The target is a PqqD family protein from Bacillota, and the binder is a nanobody. Changes in binding are judged from predicted complexes, so structures and outcomes alike are computed rather than measured.

Target sequence: MKLKNEFITYNTDDRQIMVATDTKLFSGLVKSNETAAFIIDCLKEETDEDSIIEKMLQEYDAPREVIAKDVHLVIEKLKGINAIDA

Starting nanobody, numbered sequentially rather than by an antibody scheme: QVQLVESGGGSVQAGGSLRLSCAASGSISSFSILAWFRQAPGKGREGVAVIDDGRPMTDAVKGRFTISQDNAKNTLYLQMNSLKPEDTAMYYCAAYTGKIGPPIYVIPPDFLYWGQGTQVTVSS

Co-folded model of the target and the binder:
Amino acid sequence: MKLKNEFITYNTDDRQIMVATDTKLFSGLVKSNETAAFIIDCLKEETDEDSIIEKMLQEYDAPREVIAKDVHLVIEKLKGINAIDA
Amino acid sequence: QVQLVESGGGSVQAGGSLRLSCAASGSISSFSILAWFRQAPGKGREGVAVIDDGRPMTDAVKGRFTISQDNAKNTLYLQMNSLKPEDTAMYYCAAYTGKIGPPIYVIPPDFLYWGQGTQVTVSS
């Protein structure tokens, strides 16, 4: 899976805003905290949930189950706005 | 309920500058997100610049555009420098007044207040 090229992000150290460049897909806004932004940034290249979880385990001191739940939530939100190429 | 009106668009030669204004009918300091979007002919609408809770974010135009707000005048601004022909578009201001819920929050376009747009045309 990979984030569609039409979705662009604006990042700071602790936040991300994502928008789309095509009104056929989505013309609203997505606001993400630091951890959700990390997950979205991983999706800028072809990947899967397990690979993202492993990268997050290297960066964050949290239980795998907590990380996996957050990864799944972010991916489901992005699928809901048609932002992912499966 | 919230009304947004853009102004300041027009025609300019490449390399020029324009400042767009967006007047709001309510208190602009109470909006959780303020943004400028643009739509070129035959293309989708895209985000240009965002203020998140008073904090400007870097935009896709590589620092040529600066977003700001003047709470006393209830006005959002877009300063556009080093304009290029590809910046030709209808420019819209947008606002979101609702809550934001971490870690990720999707704001559909129907939850945004939109202006009617102001045209910017950049010639070679």

The site spans target strands carrying Y10, I17 and L29 to K31, a loop bearing R15, and a helical face with V74, K77, L78 and I81. The nanobody's CDR3 runs alongside target L29 to N33, while CDR2 faces target Y10, R15, I17 and K31. Each candidate is made from the current lead and compared with it, beginning with the starting nanobody.

## Candidate 1: I100Y and V106E

With I100Y and V106E in CDR3, the design ranks worse. In the current lead, I100 rests on target K31, and V106 sits among target F26, V30 and I81. The candidate has no reliable pose. Burying a carboxylate among nonpolar groups is a plausible cost, though the tyrosine may also contribute.

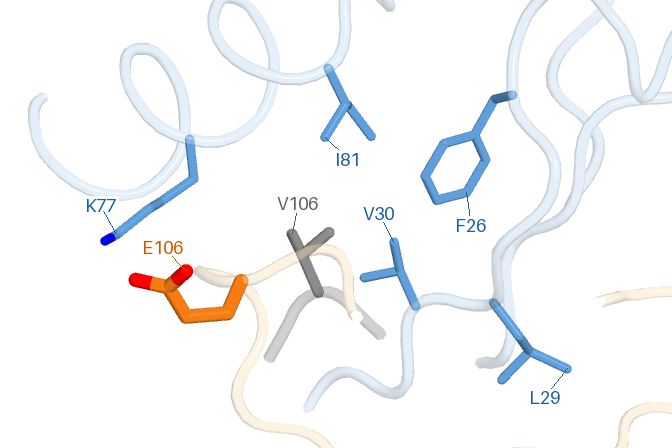
V106E near target F26, V30 and I81, with the old side chain gray, the new one orange and target residues blue. The close-ups each come from a single predicted structure, whose polar contacts are dashed; the description keeps to bonds found in a majority of the models.

## Candidate 2: P103H and I107F

The CDR3 edits P103H and I107F are predicted to weaken binding. P103 and I107 make backbone hydrogen bonds with target N33 and L29, and pack against target L73 and L29, respectively. The larger rings may crowd this pairing, but their placement is uncertain.

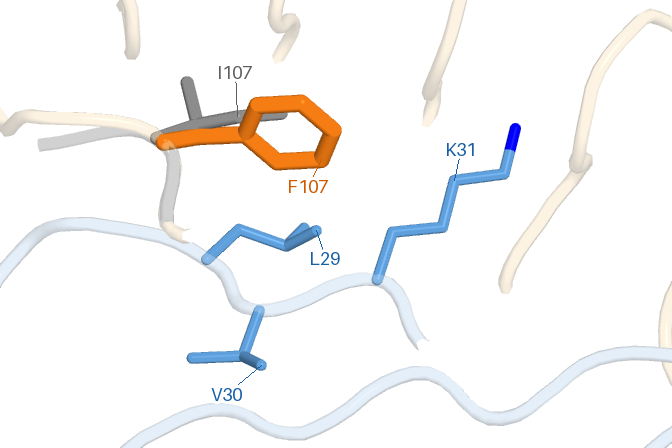
I107F beside target L29, V30 and K31.

## Candidate 3: T58I and P103S

Combining T58I in CDR2 with P103S in CDR3 ranks better, and both edits enter the current lead. S103 keeps the backbone bond to target N33 and gives up proline's contact with target L73. Binder position 58 only grazes target Y10 before and after, so the contacts do not explain the gain.

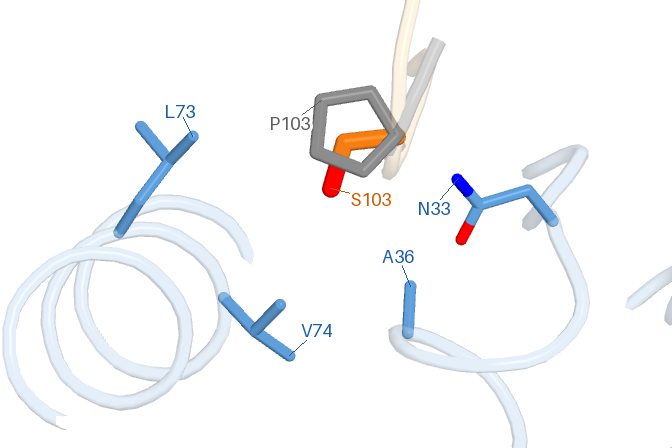
P103S near target N33, A36 and L73.

## Candidate 4: M57Y and S103D

M57Y in CDR2 and S103D in CDR3 are predicted to impair binding. Y57 retains methionine's contacts with target Y10, T12 and I17 and also reaches N11 and Q16. D103 adds a hydrogen bond to target N33. These extra contacts may fail to repay the cost of fitting a rigid ring or stripping water from a charge.

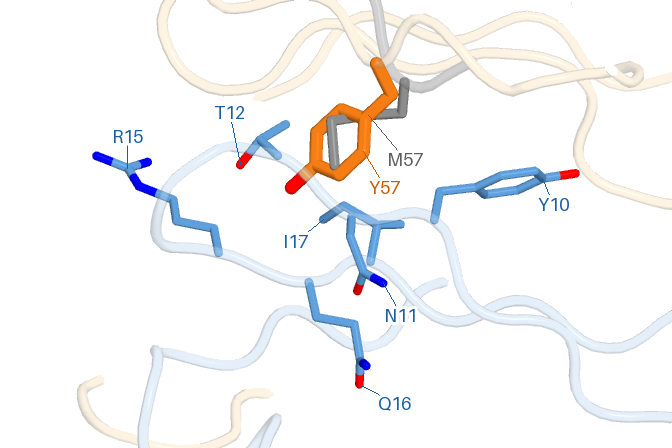
M57Y among target Y10, N11, T12, Q16 and I17.

## Candidate 5: I104S and I107S

The CDR3 pair I104S and I107S ranks far worse. In the current lead, I104 lies between target V30 on the strand and V74, K77 and L78 on the helix, while I107 covers target L29. No dependable pose emerges, probably because serine is too small and polar to replace that packing.

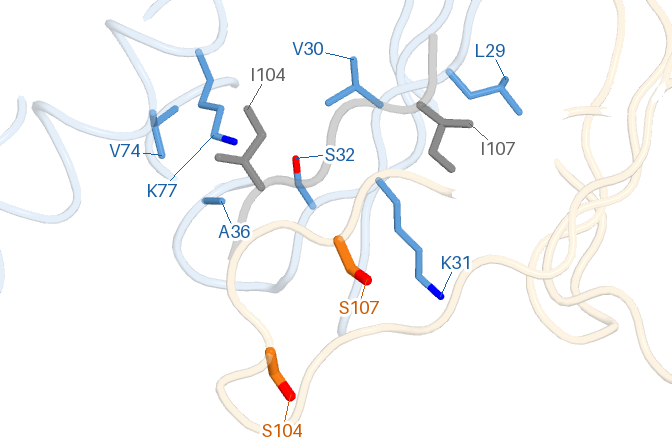
I104S and I107S laid onto the earlier design's pose, near target L29, V30, V74 and K77.

## Candidate 6: P108I and L112Y

P108I and L112Y, further along CDR3, are predicted to weaken binding greatly. P108 only brushes target F26 and G28, and L112 leans on target L29. The new contacts are uncertain. Losing proline's restraint could reshape the loop, or tyrosine could fit poorly in leucine's space.

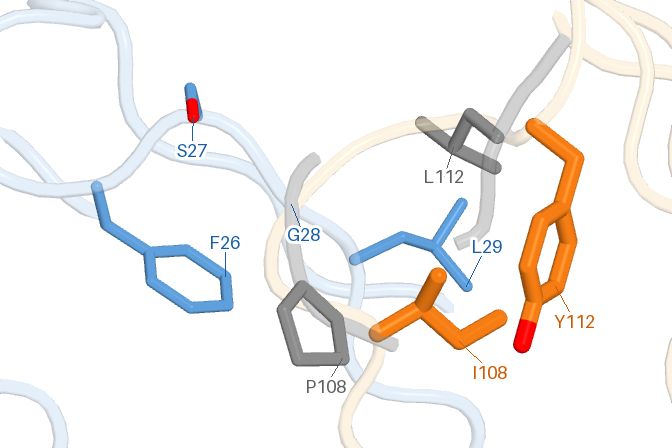
P108I and L112Y beside target F26, S27, G28 and L29.

## Candidate 7: P102S and F111D

Introducing P102S and F111D into CDR3 is predicted to improve binding, and both edits are carried forward. Neither position touches the target consistently, before or after. An indirect effect on loop shape or overall charge is possible, but the contacts offer no explanation.

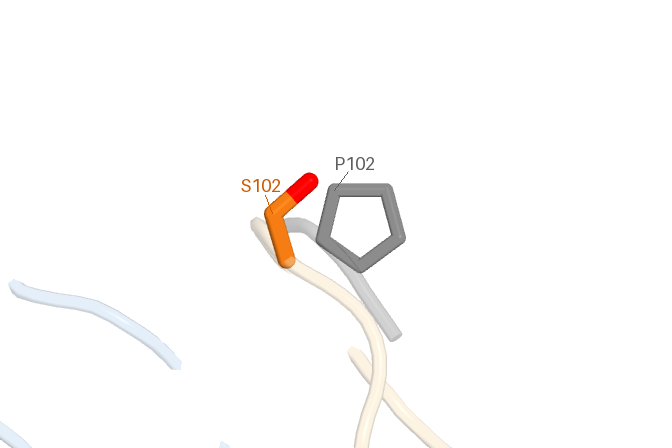
P102S, with no target residue close enough to be drawn.

## Candidate 8: D59L and I104K

With D59L in CDR2 and I104K in CDR3, the candidate ranks far worse. D59 has only a glancing contact with target Y10, whereas I104 nestles among target V30, V74, K77 and L78. A positive charge in that largely nonpolar pocket, near target K77, is the likelier problem, although the complex is too uncertain to confirm it.

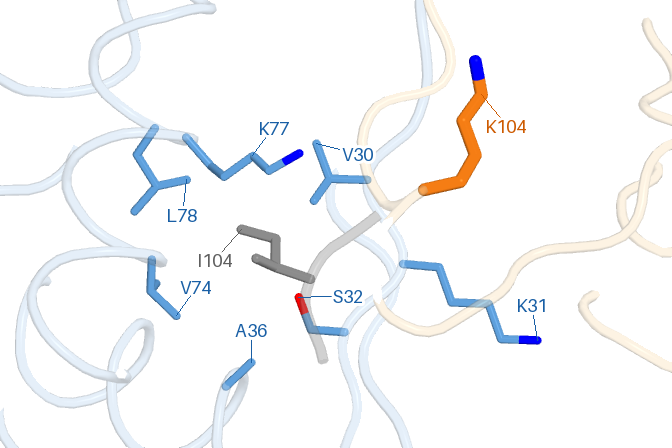
I104K laid onto the earlier design's pose, among target V30, V74, K77 and L78.

## Candidate 9: D53T and I100V

D53T in CDR2 together with I100V in CDR3 ranks worse. D53 forms a salt bridge with target R15, while neutral T53 scarcely reaches target R15 or K31. V100 preserves the packing against target K31, but binder L112 loses its contact with target L29. The missing charge pair is a reasonable suspect.

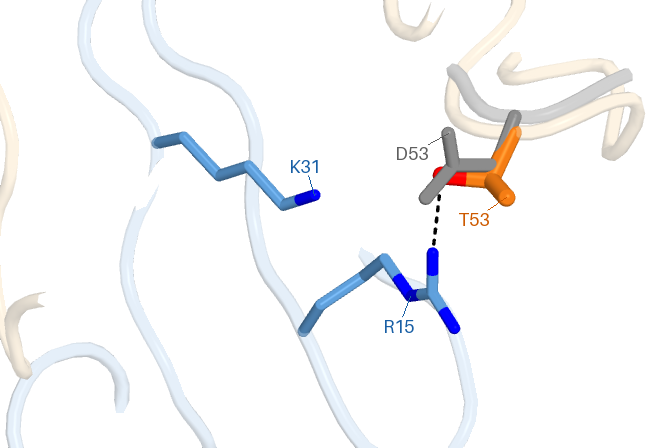
D53T near target R15 and K31.

## Candidate 10: S103D and I104L

The neighboring CDR3 edits S103D and I104L are predicted to impair binding. D103 keeps the backbone bond to target N33, and L104 meets the same pocket residues as isoleucine, adding a backbone hydrogen bond with target K77. However, binder V106 loses target V30. Leucine's different branching may shift the loop, though aspartate also appears in candidate 4 and could be responsible.

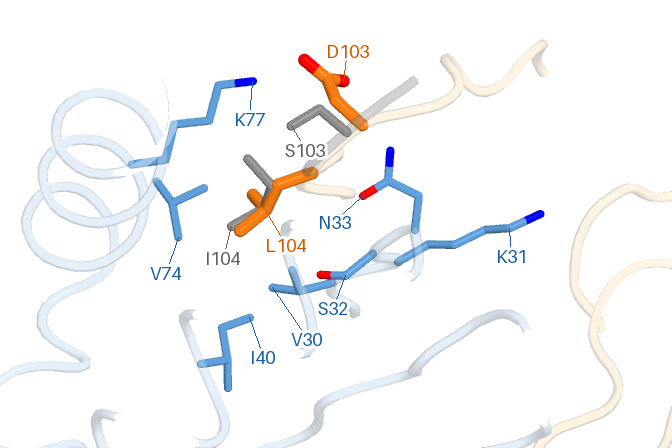
S103D and I104L near target V30, N33, V74 and K77.

## Candidate 11: Y105D and P109K

Placing Y105D and P109K in CDR3 gives a design that ranks worse. D105 holds the backbone bond to target K31, and K109 adds a backbone bond to the existing contact with target S27. Elsewhere, binder E46, D52 and M57 lose packing against target T21, R15 and Y10, respectively. This suggests that the local gain comes with a poorer overall fit.

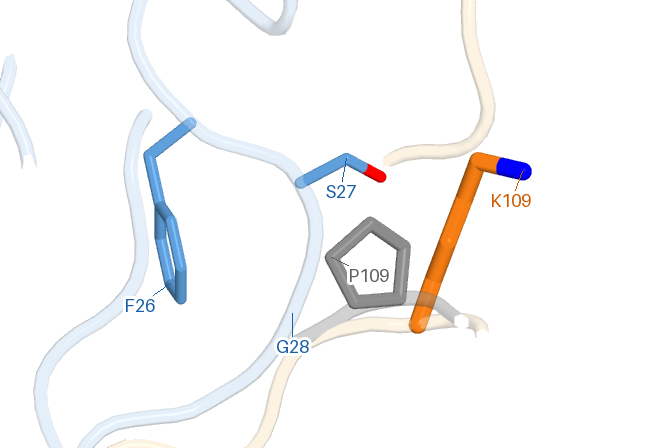
P109K beside target F26, S27 and G28.

## Candidate 12: D52K and P109N

D52K in CDR2 and P109N in CDR3 are predicted to weaken binding sharply. D52 forms salt bridges with target R15 and K31 and touches I17, while P109 rests on target S27. The candidate cannot be placed with confidence, but lysine between those basic residues would be expected to turn attraction into repulsion.

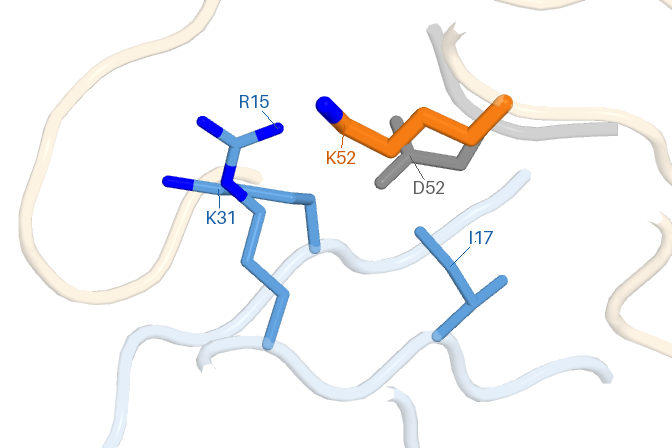
D52K near target R15, I17 and K31.

## Candidate 13: M57L and S103E

The candidate carrying M57L in CDR2 and S103E in CDR3 ranks worse. L57 keeps target T12 and I17 but no longer reaches Y10. E103 retains its backbone bond and packs against target N33, yet brings its charge close to target D70. Binder D52 and I104 also lose target I17 and L78, respectively. Reduced packing and repulsion could both contribute.

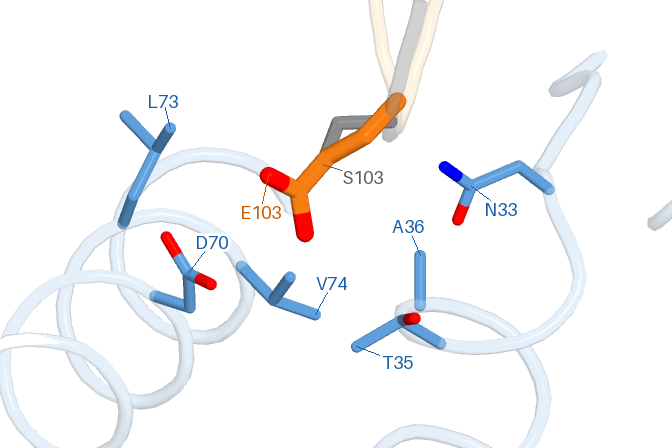
S103E near target N33, D70 and L73.

## Candidate 14: V106W and P109Q

In CDR3, V106W and P109Q are predicted to impair binding severely. V106 touches target F26, V30 and I81, but W106 keeps only F26, and binder I104 loses target V74 and L78. Tryptophan appears too bulky to let the loop settle. Q109 gains a backbone bond to target S27, and binder F37 and D59 gain packing on target V19 and Y10, apparently without compensating.

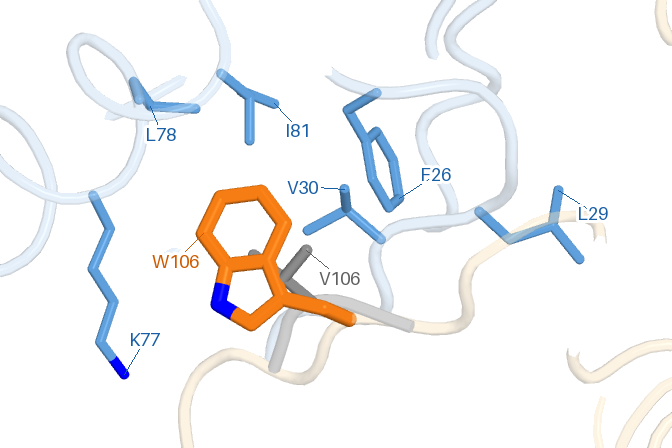
V106W near target F26, V30, L78 and I81.

## Candidate 15: S103D and I107P

Pairing S103D with I107P in CDR3 ranks far worse. S103 and I107 bond to the backbone of target N33 and L29, at opposite ends of the paired stretch. Proline has no amide hydrogen to donate and suits a strand poorly, so it may break the pairing. No trustworthy pose is available to check this.

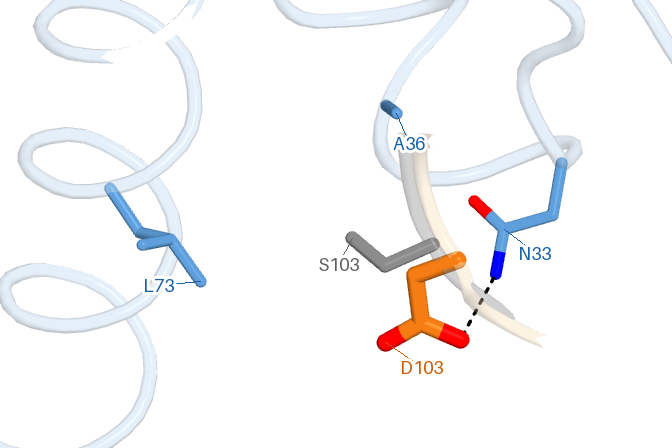
S103D near target N33, A36 and L73.

## Candidate 16: D59P and L112D

With D59P in CDR2 and L112D in CDR3, predicted binding is much weaker. D59 lies at the fringe of target Y10, and L112 packs against target L29. The new arrangement is unresolved. Aspartate is a poor partner for a leucine, and proline may distort CDR2, so either edit could be responsible.

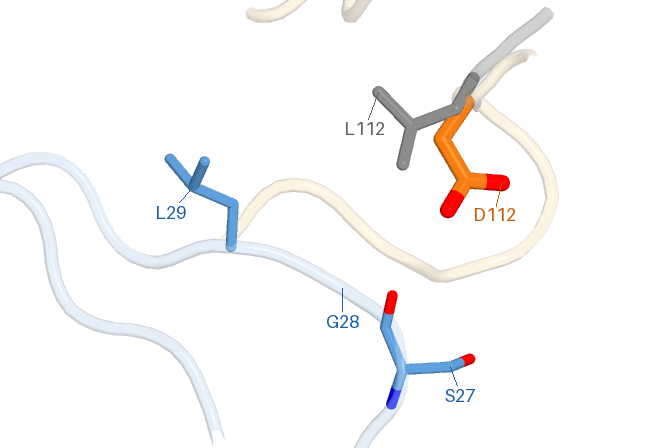
L112D near target S27, G28 and L29.

## Candidate 17: I33L and D52E

I33L in CDR1 combined with D52E in CDR2 ranks far worse. L33 still touches target L29. E52 keeps the salt bridges to target R15 and K31 but loses aspartate's packing against R15 and I17. Side-chain length may therefore matter alongside charge, although an effect of I33L cannot be excluded.

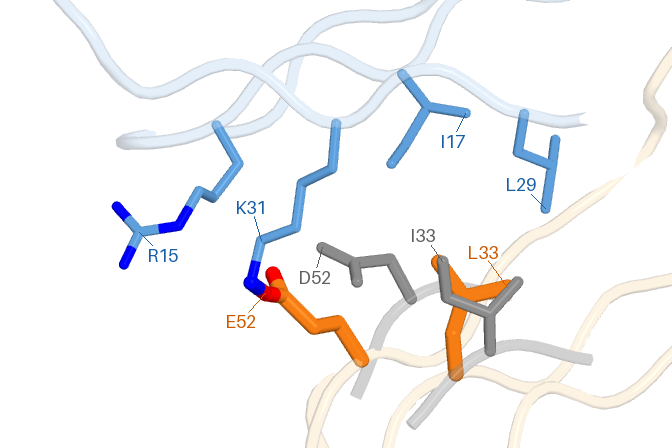
I33L and D52E with target R15, I17, L29 and K31.

## Candidate 18: V50L and I107K

V50L in CDR2 and I107K in CDR3 are predicted to weaken binding greatly. V50 sits against target I17, and I107 both packs against and hydrogen bonds with target L29. With no reliable pose, the cause is uncertain: leucine may crowd the first contact, while lysine brings charge to the nonpolar second.

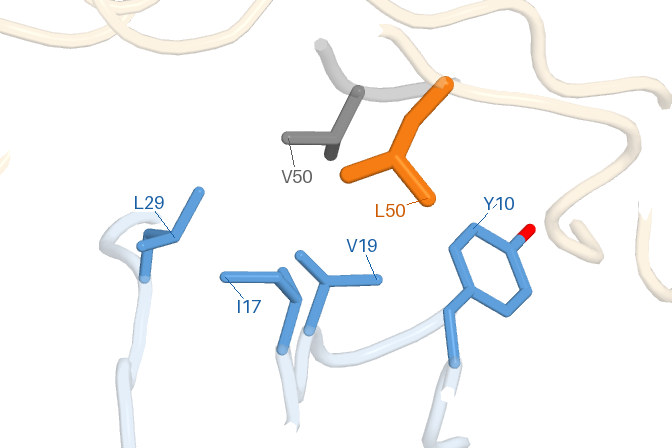
V50L among target Y10, I17, V19 and L29.

## Candidate 19: R55E and Y105L

R55E in CDR2 and Y105L in CDR3 are predicted to strengthen binding, and both join the current lead. R55 pairs with target D14 but lies against the like-charged target R15, whereas E55 forms a salt bridge with R15. L105 preserves the backbone bond to target K31. Binder F37 gains target G28, binder V106 trades target I81 for K77, and binder I104 loses target L78. The charge reversal is the clearest explanation, but it is not tested alone.

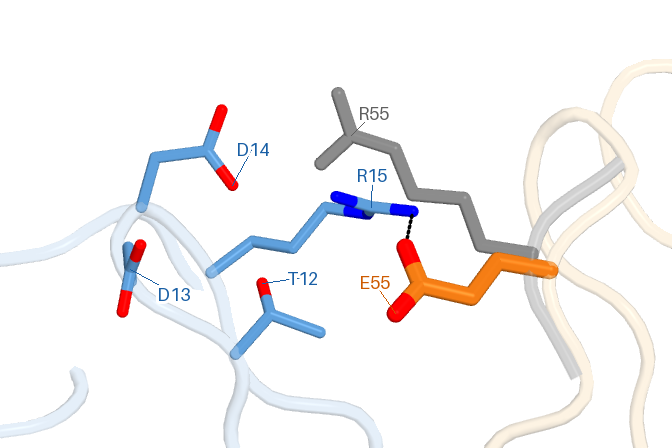
R55E beside target T12, D13, D14 and R15.

## The resulting design

Candidate 19 is the best design overall. It carries R55E, T58I, P102S, P103S, Y105L and F111D, ranks far better than the start, and has a confidently predicted interface.

Final sequence: QVQLVESGGGSVQAGGSLRLSCAASGSISSFSILAWFRQAPGKGREGVAVIDDGEPMIDAVKGRFTISQDNAKNTLYLQMNSLKPEDTAMYYCAAYTGKIGSSILVIPPDDLYWGQGTQVTVSS

In this complex, binder I58 packs against target Y10, I17 and V19. The framework also takes part: F37 covers target S27 to L29, K43 forms a salt bridge with target D22, and G47 bonds to the backbone of target A20.

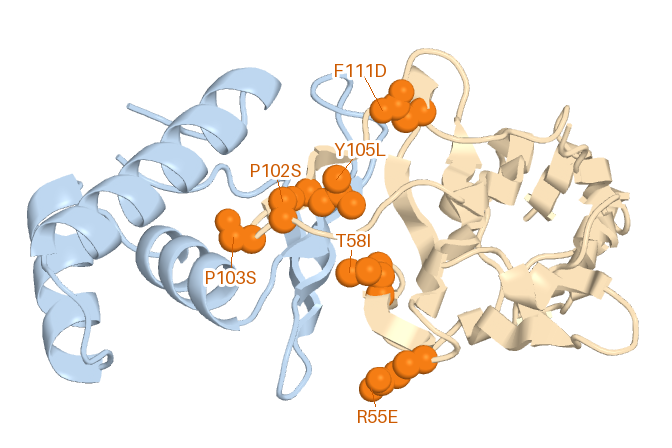
The final complex, with the target pale blue, the binder pale orange and side chains that differ from the start as orange spheres.

## What the target asks of a binder

Because the edits come in pairs, preferences at single positions are inferences. The predictions favor a CDR3 whose backbone at 103, 105 and 107 pairs with target N33, K31 and L29. Along it, they favor branched nonpolar side chains: I104 and V106 between the target's strand and helix, and I107 over target L29. Every candidate altering one of these three ranks worse, whether it adds charge, polarity, bulk or proline, or merely changes the branching. Small, neutral serine suits binder position 103, while every candidate with an acid there falls behind.

In CDR2, the predictions favor acids facing the target's basic R15 and K31, with a short aspartate at 52, aspartate at 53 and glutamate at 55. Beside them, nonpolar V50, M57 and I58 cover the target's Y10, I17 and V19 patch. The changes to avoid are positive charge near target R15, charge against target L29, and larger side chains where the modelled packing is already close.